# Point mutants of a minibinder against a ferric uptake regulator

The target was a ferric uptake regulator of the Fur family, modelled with the sequence: MANYKTEQRKQLVAFLQENPDKQFSAKQIADCLSDSSVSLSAVYRNLTYLQDKGRINRFTKEGSREFFYQYIHLDDCRNCIHMNCIKCGETVHMNAGIADRMLDDILRIDGFQIKKEKSVIYGICKNCI

The starting design was a 74-residue minibinder: QSFDELIRLFERGYSFEELREALRQMDVDEEDRELMELFIEYMSPDLSDEELDRLQARLDRKIEEYEARKAAQQ

Backbone model:
């Protein structure tokens, strides 16, 4: 009873963790978890919880009115800036050397410290240009 | 689709009072209004696990019915 709500959240988190470079709408998540008794309503409630806890990112894609969600994989991404393609939804890590130089320059010139682990840059990947 | 619009407002972070006000201004039939009111209630904070179980079952059924109605209308 109390544990089944926790179990639904665990199943949602596990699904997102197993697909860390992909983005999903709530409906897509529910479709993928339909066999696990995690309904669409439970997906909406738990996505809001996870976003409030800083465990997932929410964003939009060009041509869609839906929101999309991606797990924040802190263990692997603490030193990485993510670049997200607004056309196809693929996420890649910015080259570490480029990121370091860019962030150093911004801090030195503008006095602004960018937090890599909380940063996503939106653009269009080479396959979608 | 009014329910789809309510969901978008929820996902944008509108407060429950704002969601209720938006629903009050929508021109929807009674069945869709019941669905949207149930959605807002289910997403509310401070519900017990028992309340969540009851509301989830009702809400899931109504969402299925809504999607079936929407698919049947061309």
């Amino acid at each position: 009873m109390a544990n089944y709500k926790t179990e639904q959240r665990k199943q949602l988190v596990a699904f997102l963790q197993e697909n860390p470079d992909k983005q999903f709408s709530a409906k897509q998540i529910a479709d993928c978890l339909s066999d696990s008794s995690v309904s669409l309503s439970a997906v909406y409630r738990n996505l809001t919880y996870l976003q409030d806890k800083g465990r997932i990112n929410r964003f939009t894609k060009e041509g869609s009115r839906e929101f999309f969600y991606q797990y924040i994989h802190l263990d692997d991404c603490r030193n990485c800036i993510h670049m997200n393609c607004i056309k196809c939804g693929e996420t890649v890590h910015m080259n570490a050397g480029i990121a370091d130089r860019m962030l150093d320059d911004i801090l030195r010139i503008d006095g602004f410290q960018i937090k890599k682990e909380k940063s996503v840059i939106y653009g269009i990947c080479k396959n979608c240009i | 689709q009014s329910f789809d619009e309510l969901i978008r407002l929820f996902e944008r972070g509108y407060s429950f009072e704002e969601l209720r006000e938006a629903l009050r201004q929508m021109d929807v039939d009674e069945e869709d209004r019941e669905l949207m009111e149930l959605f807002i209630e289910y997403m509310s904070p401070d519900l017990s696990d028992e309340e969540l179980d009851r509301l989830q079952a009702r809400l899931d059924r109504k969402i299925e019915e809504y999607e079936a109605r929407k698919a049947a209308q061309q």

The binder met the target through three helices. Helix 1 lay against target Y44, T48, R58, R65, F67 and Y69, a patch rich in aromatic rings and arginines. The end of helix 3 rested on target S41 and R45, while helix 4 ran from target Y4 and K5, past S39 and S41, to K27. All structures and outcomes here were computed by structure prediction, and binding was never measured. Each mutant was made from the best design so far, the incumbent, and compared with it. Mutations always refer to the binder.

## 1. D53K

Binder D53, in helix 4, leaned on target Y4, hydrogen-bonded to it and formed a salt bridge with target K5. Replacing it with lysine was predicted to stabilize the complex. K53 kept only the packing against Y4, but binder L47 gained a backbone hydrogen bond to target K5, which may have offset the lost salt bridge. D53K was carried forward.

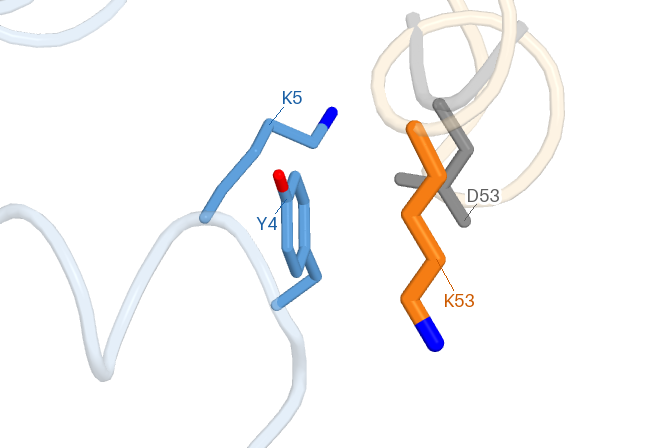
D53K beside target Y4 and K5, with the old side chain in gray, the new one in orange and target residues in blue. The close-ups each come from a single predicted structure, whose polar contacts are dashed; the text goes by what most predictions agree on, which may be fewer bonds.

## 2. M43W

Tryptophan replaced binder M43, which lay against target R45 at the end of helix 3. By the model, this mutant was far less likely to bind. It could not be placed reliably on the target, perhaps because a rigid indole did not fit where a flexible methionine had.

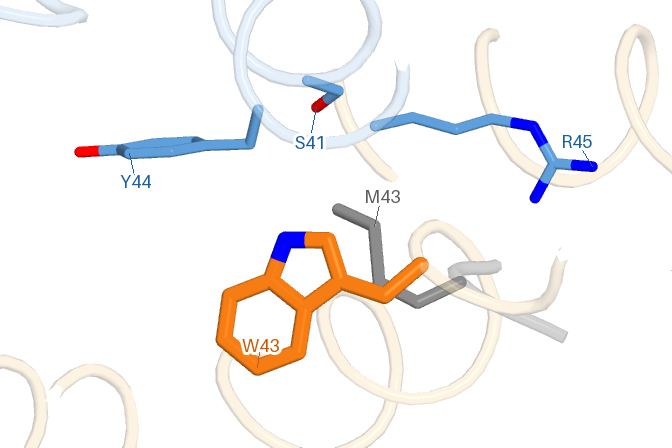
M43W laid onto the earlier design's pose, with target S41, Y44 and R45.

## 3. G13A

Binder G13, a loop residue that only grazed target R58, was changed to alanine. The prediction was a strongly destabilized complex. A13 had no consistent target contact, and the contacts of helix 1 were rearranged. Binder F10 and E11 left target Y44 as binder F3 met it, and E11 traded its backbone hydrogen bond to target R58 for packing and a salt bridge. Glycine may have allowed a turn that seated this helix.

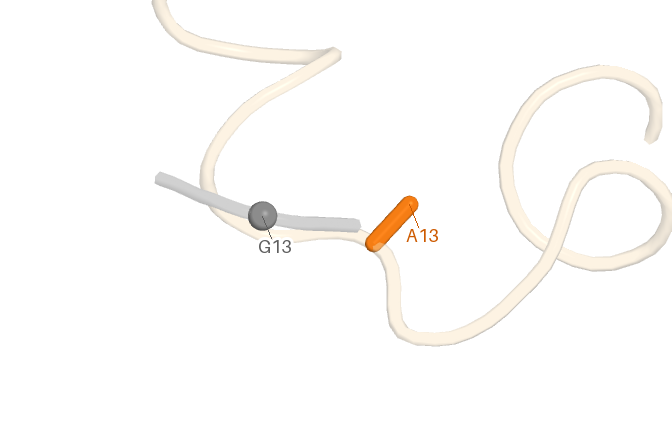
G13A with the old binder laid onto the new pose and no target residue near enough to draw.

## 4. R8Y

In helix 1, binder R8 sat close to the like charge of target R65. Tyrosine in its place made the design more likely to bind, by the model. Y8 packed against target R65 and F67, and binder R12 gained a backbone hydrogen bond to target R58. The mutation probably exchanged a repulsion for a ring suited to both arginine and phenylalanine. The incumbent became D53K+R8Y.

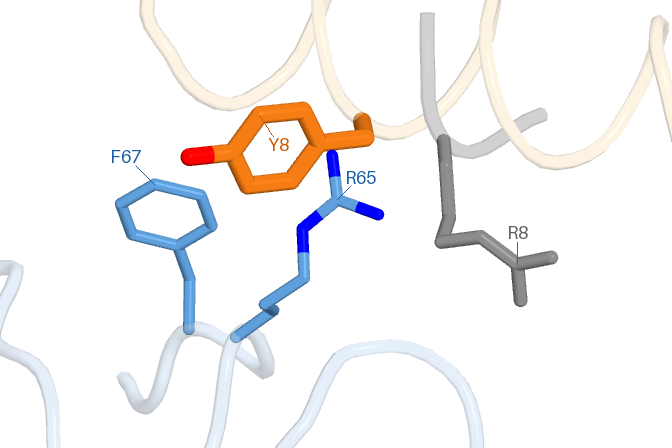
R8Y with target R65 and F67.

## 5. D60H

Binder D60, in helix 4, hydrogen-bonded to target S39 and S41. Histidine here was predicted to destabilize the complex severely, and no dependable binding mode emerged. A compact, charged carboxylate is a good acceptor for two neighboring hydroxyls, an arrangement the imidazole ring presumably could not reproduce.

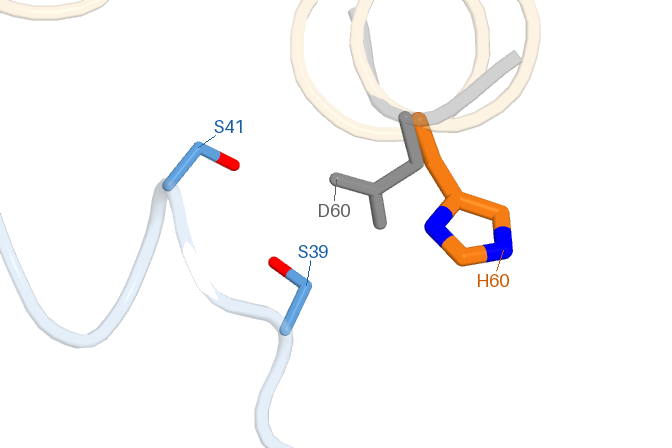
D60H with target S39 and S41.

## 6. L52F

Phenylalanine replaced binder L52, a helix 4 residue nestled among target Y4, K5 and R45. The model rated the mutant much less likely to bind. F52 touched the same three residues, but binder Y42 lost target A42, and binder D49 lost both its packing with target N3 and its hydrogen bond to the backbone of target Y4. Binder K70 also approached the like charge of target K27. The larger ring may have wedged the surrounding surfaces apart.

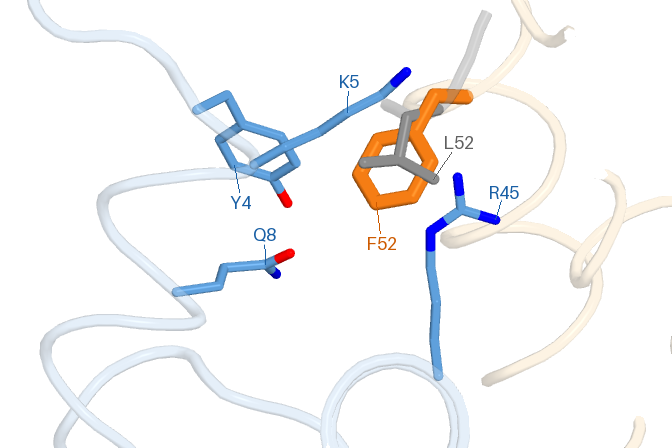
L52F among target Y4, K5, Q8 and R45.

## 7. D60N

Binder D60, the partner of target S39 and S41, was next changed to its amide, asparagine. A large destabilization was predicted, and the binder's placement was uncertain. Since asparagine nearly matches aspartate in shape, the result suggested that the serines favored the negative charge or the two acceptor oxygens of a carboxylate.

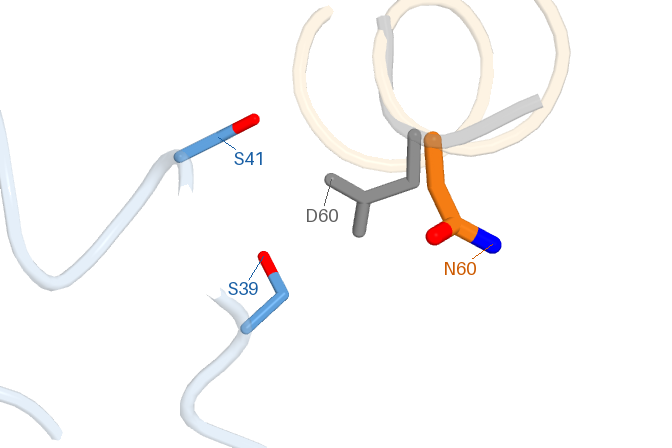
D60N laid onto the earlier design's pose, with target S39 and S41.

## 8. Q56R

In the incumbent, Q56 of helix 4 hydrogen-bonded to target Y4, Q8 and S39 and to the backbone of target S37. With arginine there, binding was far less likely, by the model. R56 retained the bonds to Y4 and S37 only. Elsewhere, binder Y8, R12 and D49 lost contacts with target F67, R58 and N3, respectively, although binder F39 reached target Y44 and binder M43 gained a backbone hydrogen bond to target R45. Arginine, longer than glutamine and lacking its acceptor oxygen, probably fitted this polar network poorly.

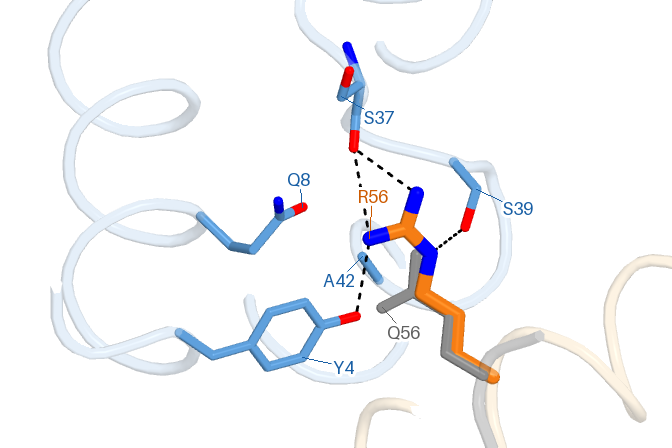
Q56R with target Y4, Q8, S37, S39 and A42.

## 9. I7V

Binder I7, resting on target Y44 from helix 1, was shortened to valine. The predicted stability of the complex was essentially unchanged. V7 still met Y44, so the extra carbon of isoleucine appeared dispensable. The incumbent kept I7.

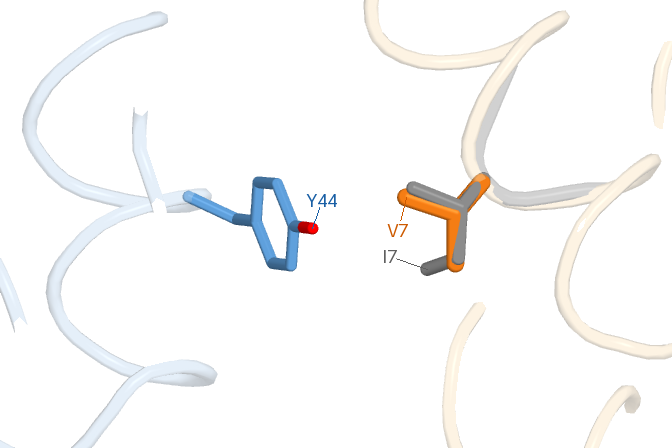
I7V against target Y44.

## 10. Y8A

Alanine replaced binder Y8, whose ring lay against target R65 and F67. This was predicted to destabilize the complex greatly. A8 scarcely reached F67, binder E5 lost its salt bridge with target R65, and binder R12 lost its backbone hydrogen bond to target R58. The ring seemed to support neighboring contacts as well as making its own.

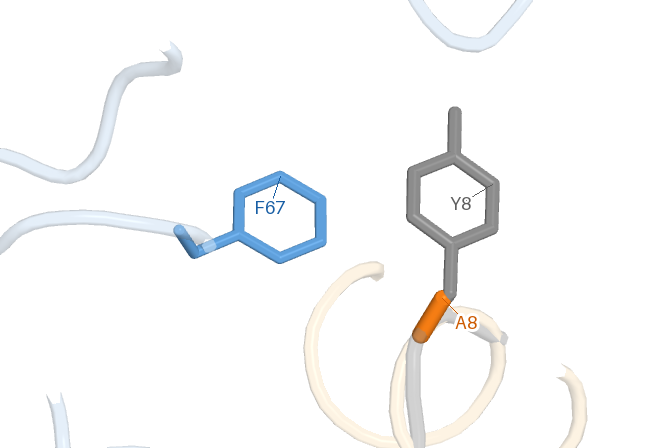
Y8A near target F67, with the old binder laid onto the new pose.

## 11. F16L

Binder F16, in helix 2, had no persistent contact with the target. Mutating it to leucine gave a design that the model considered more likely to bind. L16 had no such contact either, so the interface did not explain the result, though a change in the binder's own packing was possible. The incumbent became D53K+R8Y+F16L.

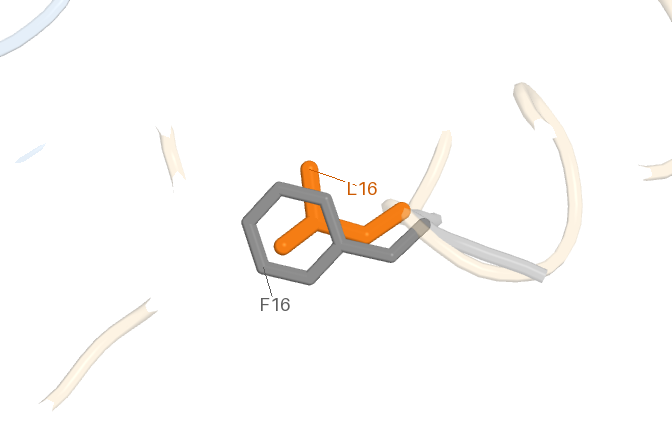
F16L, with no target residue close enough to be drawn.

## 12. Y8R

Binder Y8, still against target R65 and F67, was returned to arginine. The reversion was predicted to destabilize the complex. R8 again faced the positive charge of R65 without the ring's packing, and binder M43 lost contact with target Y44. This supported the interpretation of mutant 4 in a different background.

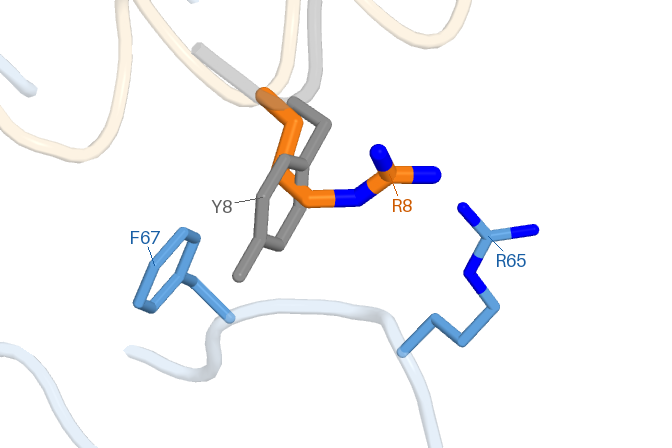
Y8R with target R65 and F67.

## 13. Y8F

Phenylalanine at binder position 8 removed only the hydroxyl from the tyrosine that touched target R65 and F67. The mutant was less likely to bind, according to the model. F8 kept R65 but lost F67, and the backbone hydrogen bond from binder R12 to target R58 disappeared. No hydrogen bond to the target had been seen for the hydroxyl, so it may instead have extended or positioned the ring's contact surface.

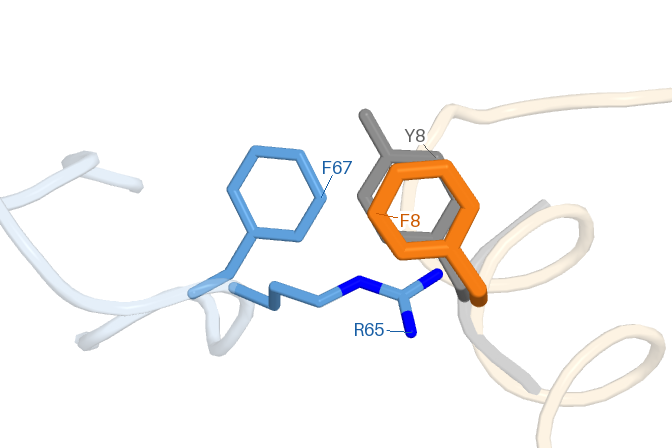
Y8F beside target R65 and F67.

## 14. D60A

Binder D60 was cut back to alanine, removing the group that bonded to target S39 and S41. The model made binding far less likely. A60 had no lasting target contact, and binder Q56 lost its bond to S39. Farther away, binder Y8 parted from target F67 and binder R12 lost its bond to target R58. Taken with histidine and asparagine, alanine suggested that the carboxylate helped hold the wider interface in register.

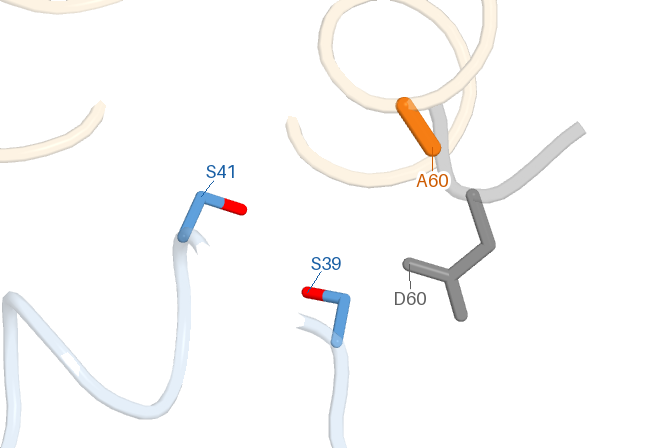
D60A with target S39 and S41.

## 15. M43W

Tryptophan was again substituted for binder M43, which in this incumbent touched both target Y44 and R45. The complex was predicted to be far less stable, and the model settled on no trustworthy arrangement. The addition of R8Y+F16L had apparently not made the bulky side chain any easier to accommodate.

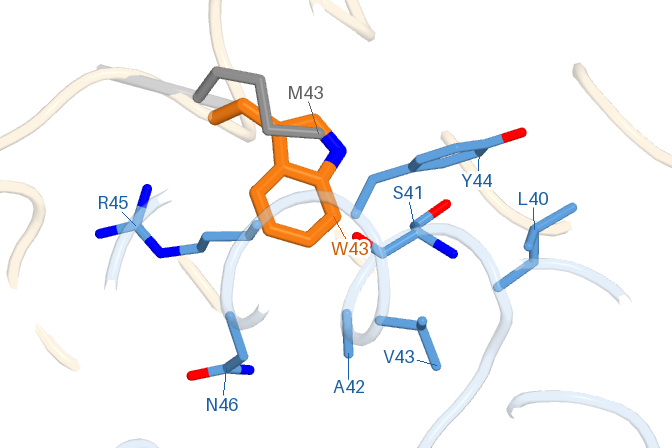
M43W laid onto the earlier design's pose, with target residues L40 through N46.

## 16. Q56N

Asparagine shortened binder Q56 by one methylene, keeping the amide that bonded to target Y4, Q8, S39 and the S37 backbone. The mutation was predicted to destabilize the complex sharply. The binder shifted, leaving N56 against target Q51 and D52. Binder F39 replaced F10 on target Y44, and binder R12 lost its bond to target R58. With both longer and shorter residues disfavored, the network seemed to depend on an amide at glutamine's reach.

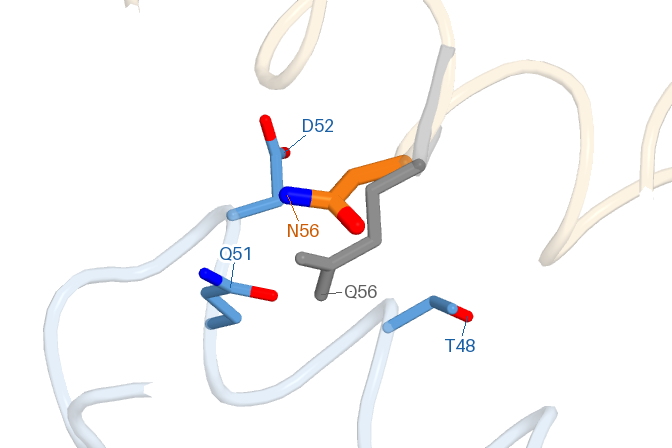
Q56N with target T48, Q51 and D52, the old binder laid onto the new pose.

## 17. M43E

Glutamate took the place of binder M43 against target Y44 and R45. The resulting design was much less likely to bind, by the model, and its position was too uncertain to assign contacts. Although glutamate can pair with arginine, partly burying a charge may have been costly here. As with tryptophan, the result pointed to a preference for a slender nonpolar chain.

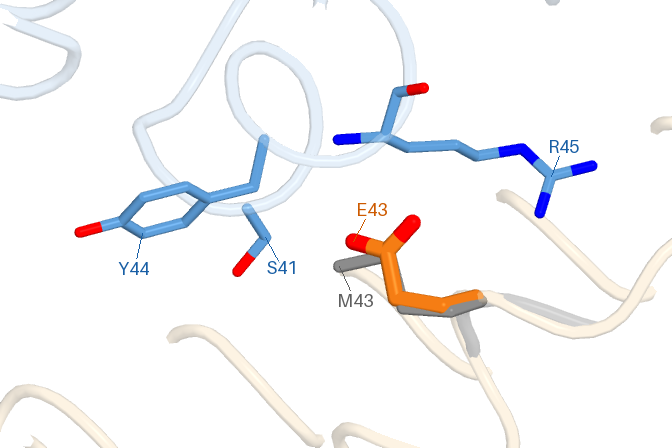
M43E laid onto the earlier design's pose, with target S41, Y44 and R45.

## 18. R12W

Binder R12, in helix 1, lay against target F67 and made a backbone hydrogen bond to target R58. Tryptophan left the modelled likelihood of binding about the same. W12 preserved both contacts, plausibly because one used the main chain and either large side chain could supply the other. R12 was retained.

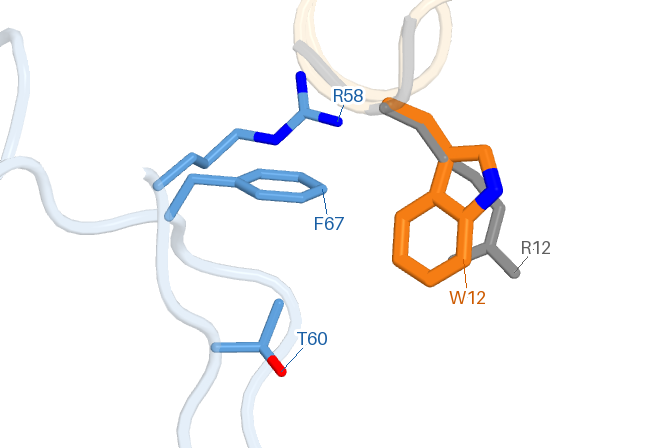
R12W with target R58, T60 and F67.

## The final design and the target's preferences

The best design overall was D53K+R8Y+F16L, with the sequence: QSFDELIYLFERGYSLEELREALRQMDVDEEDRELMELFIEYMSPDLSDEELKRLQARLDRKIEEYEARKAAQQ

By the model it was far more likely to bind than the starting design, and its interface was predicted with confidence.

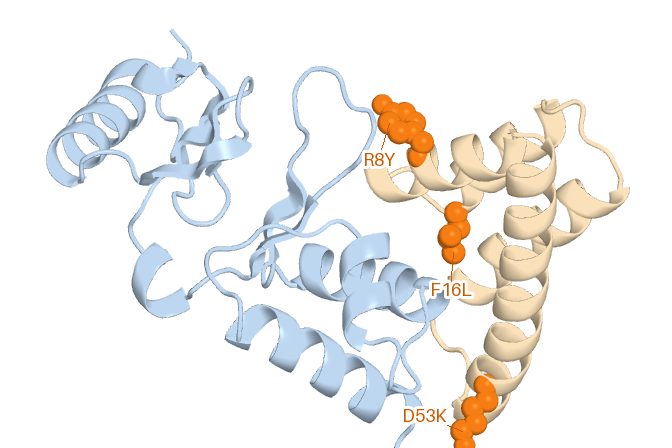
The final complex, with the target in pale blue, the binder in pale orange and the side chains that differ from the start as orange spheres.

The predictions favored a binder anchored by precise polar contacts in helix 4: aspartate at position 60 for target S39 and S41, and glutamine at 56 for target Y4, Q8, S37 and S39. Even asparagine was strongly disfavored at both. Around target R45 they favored nonpolar chains of moderate size, methionine at binder position 43 and leucine at 52. Against target R65 and F67, tyrosine at binder position 8 was preferred to phenylalanine, arginine and alanine.

Elsewhere in the binder, the model preferred lysine to aspartate at 53, glycine to alanine at 13 and leucine to phenylalanine at 16, the last two with little or no target contact. Position 7 tolerated valine and position 12 tryptophan. The changes to avoid, on these predictions, were added aromatic bulk at 43 or 52, a negative charge at 43, a positive charge at 8 facing target R65, and altered length or hydrogen-bonding chemistry at 56 and 60.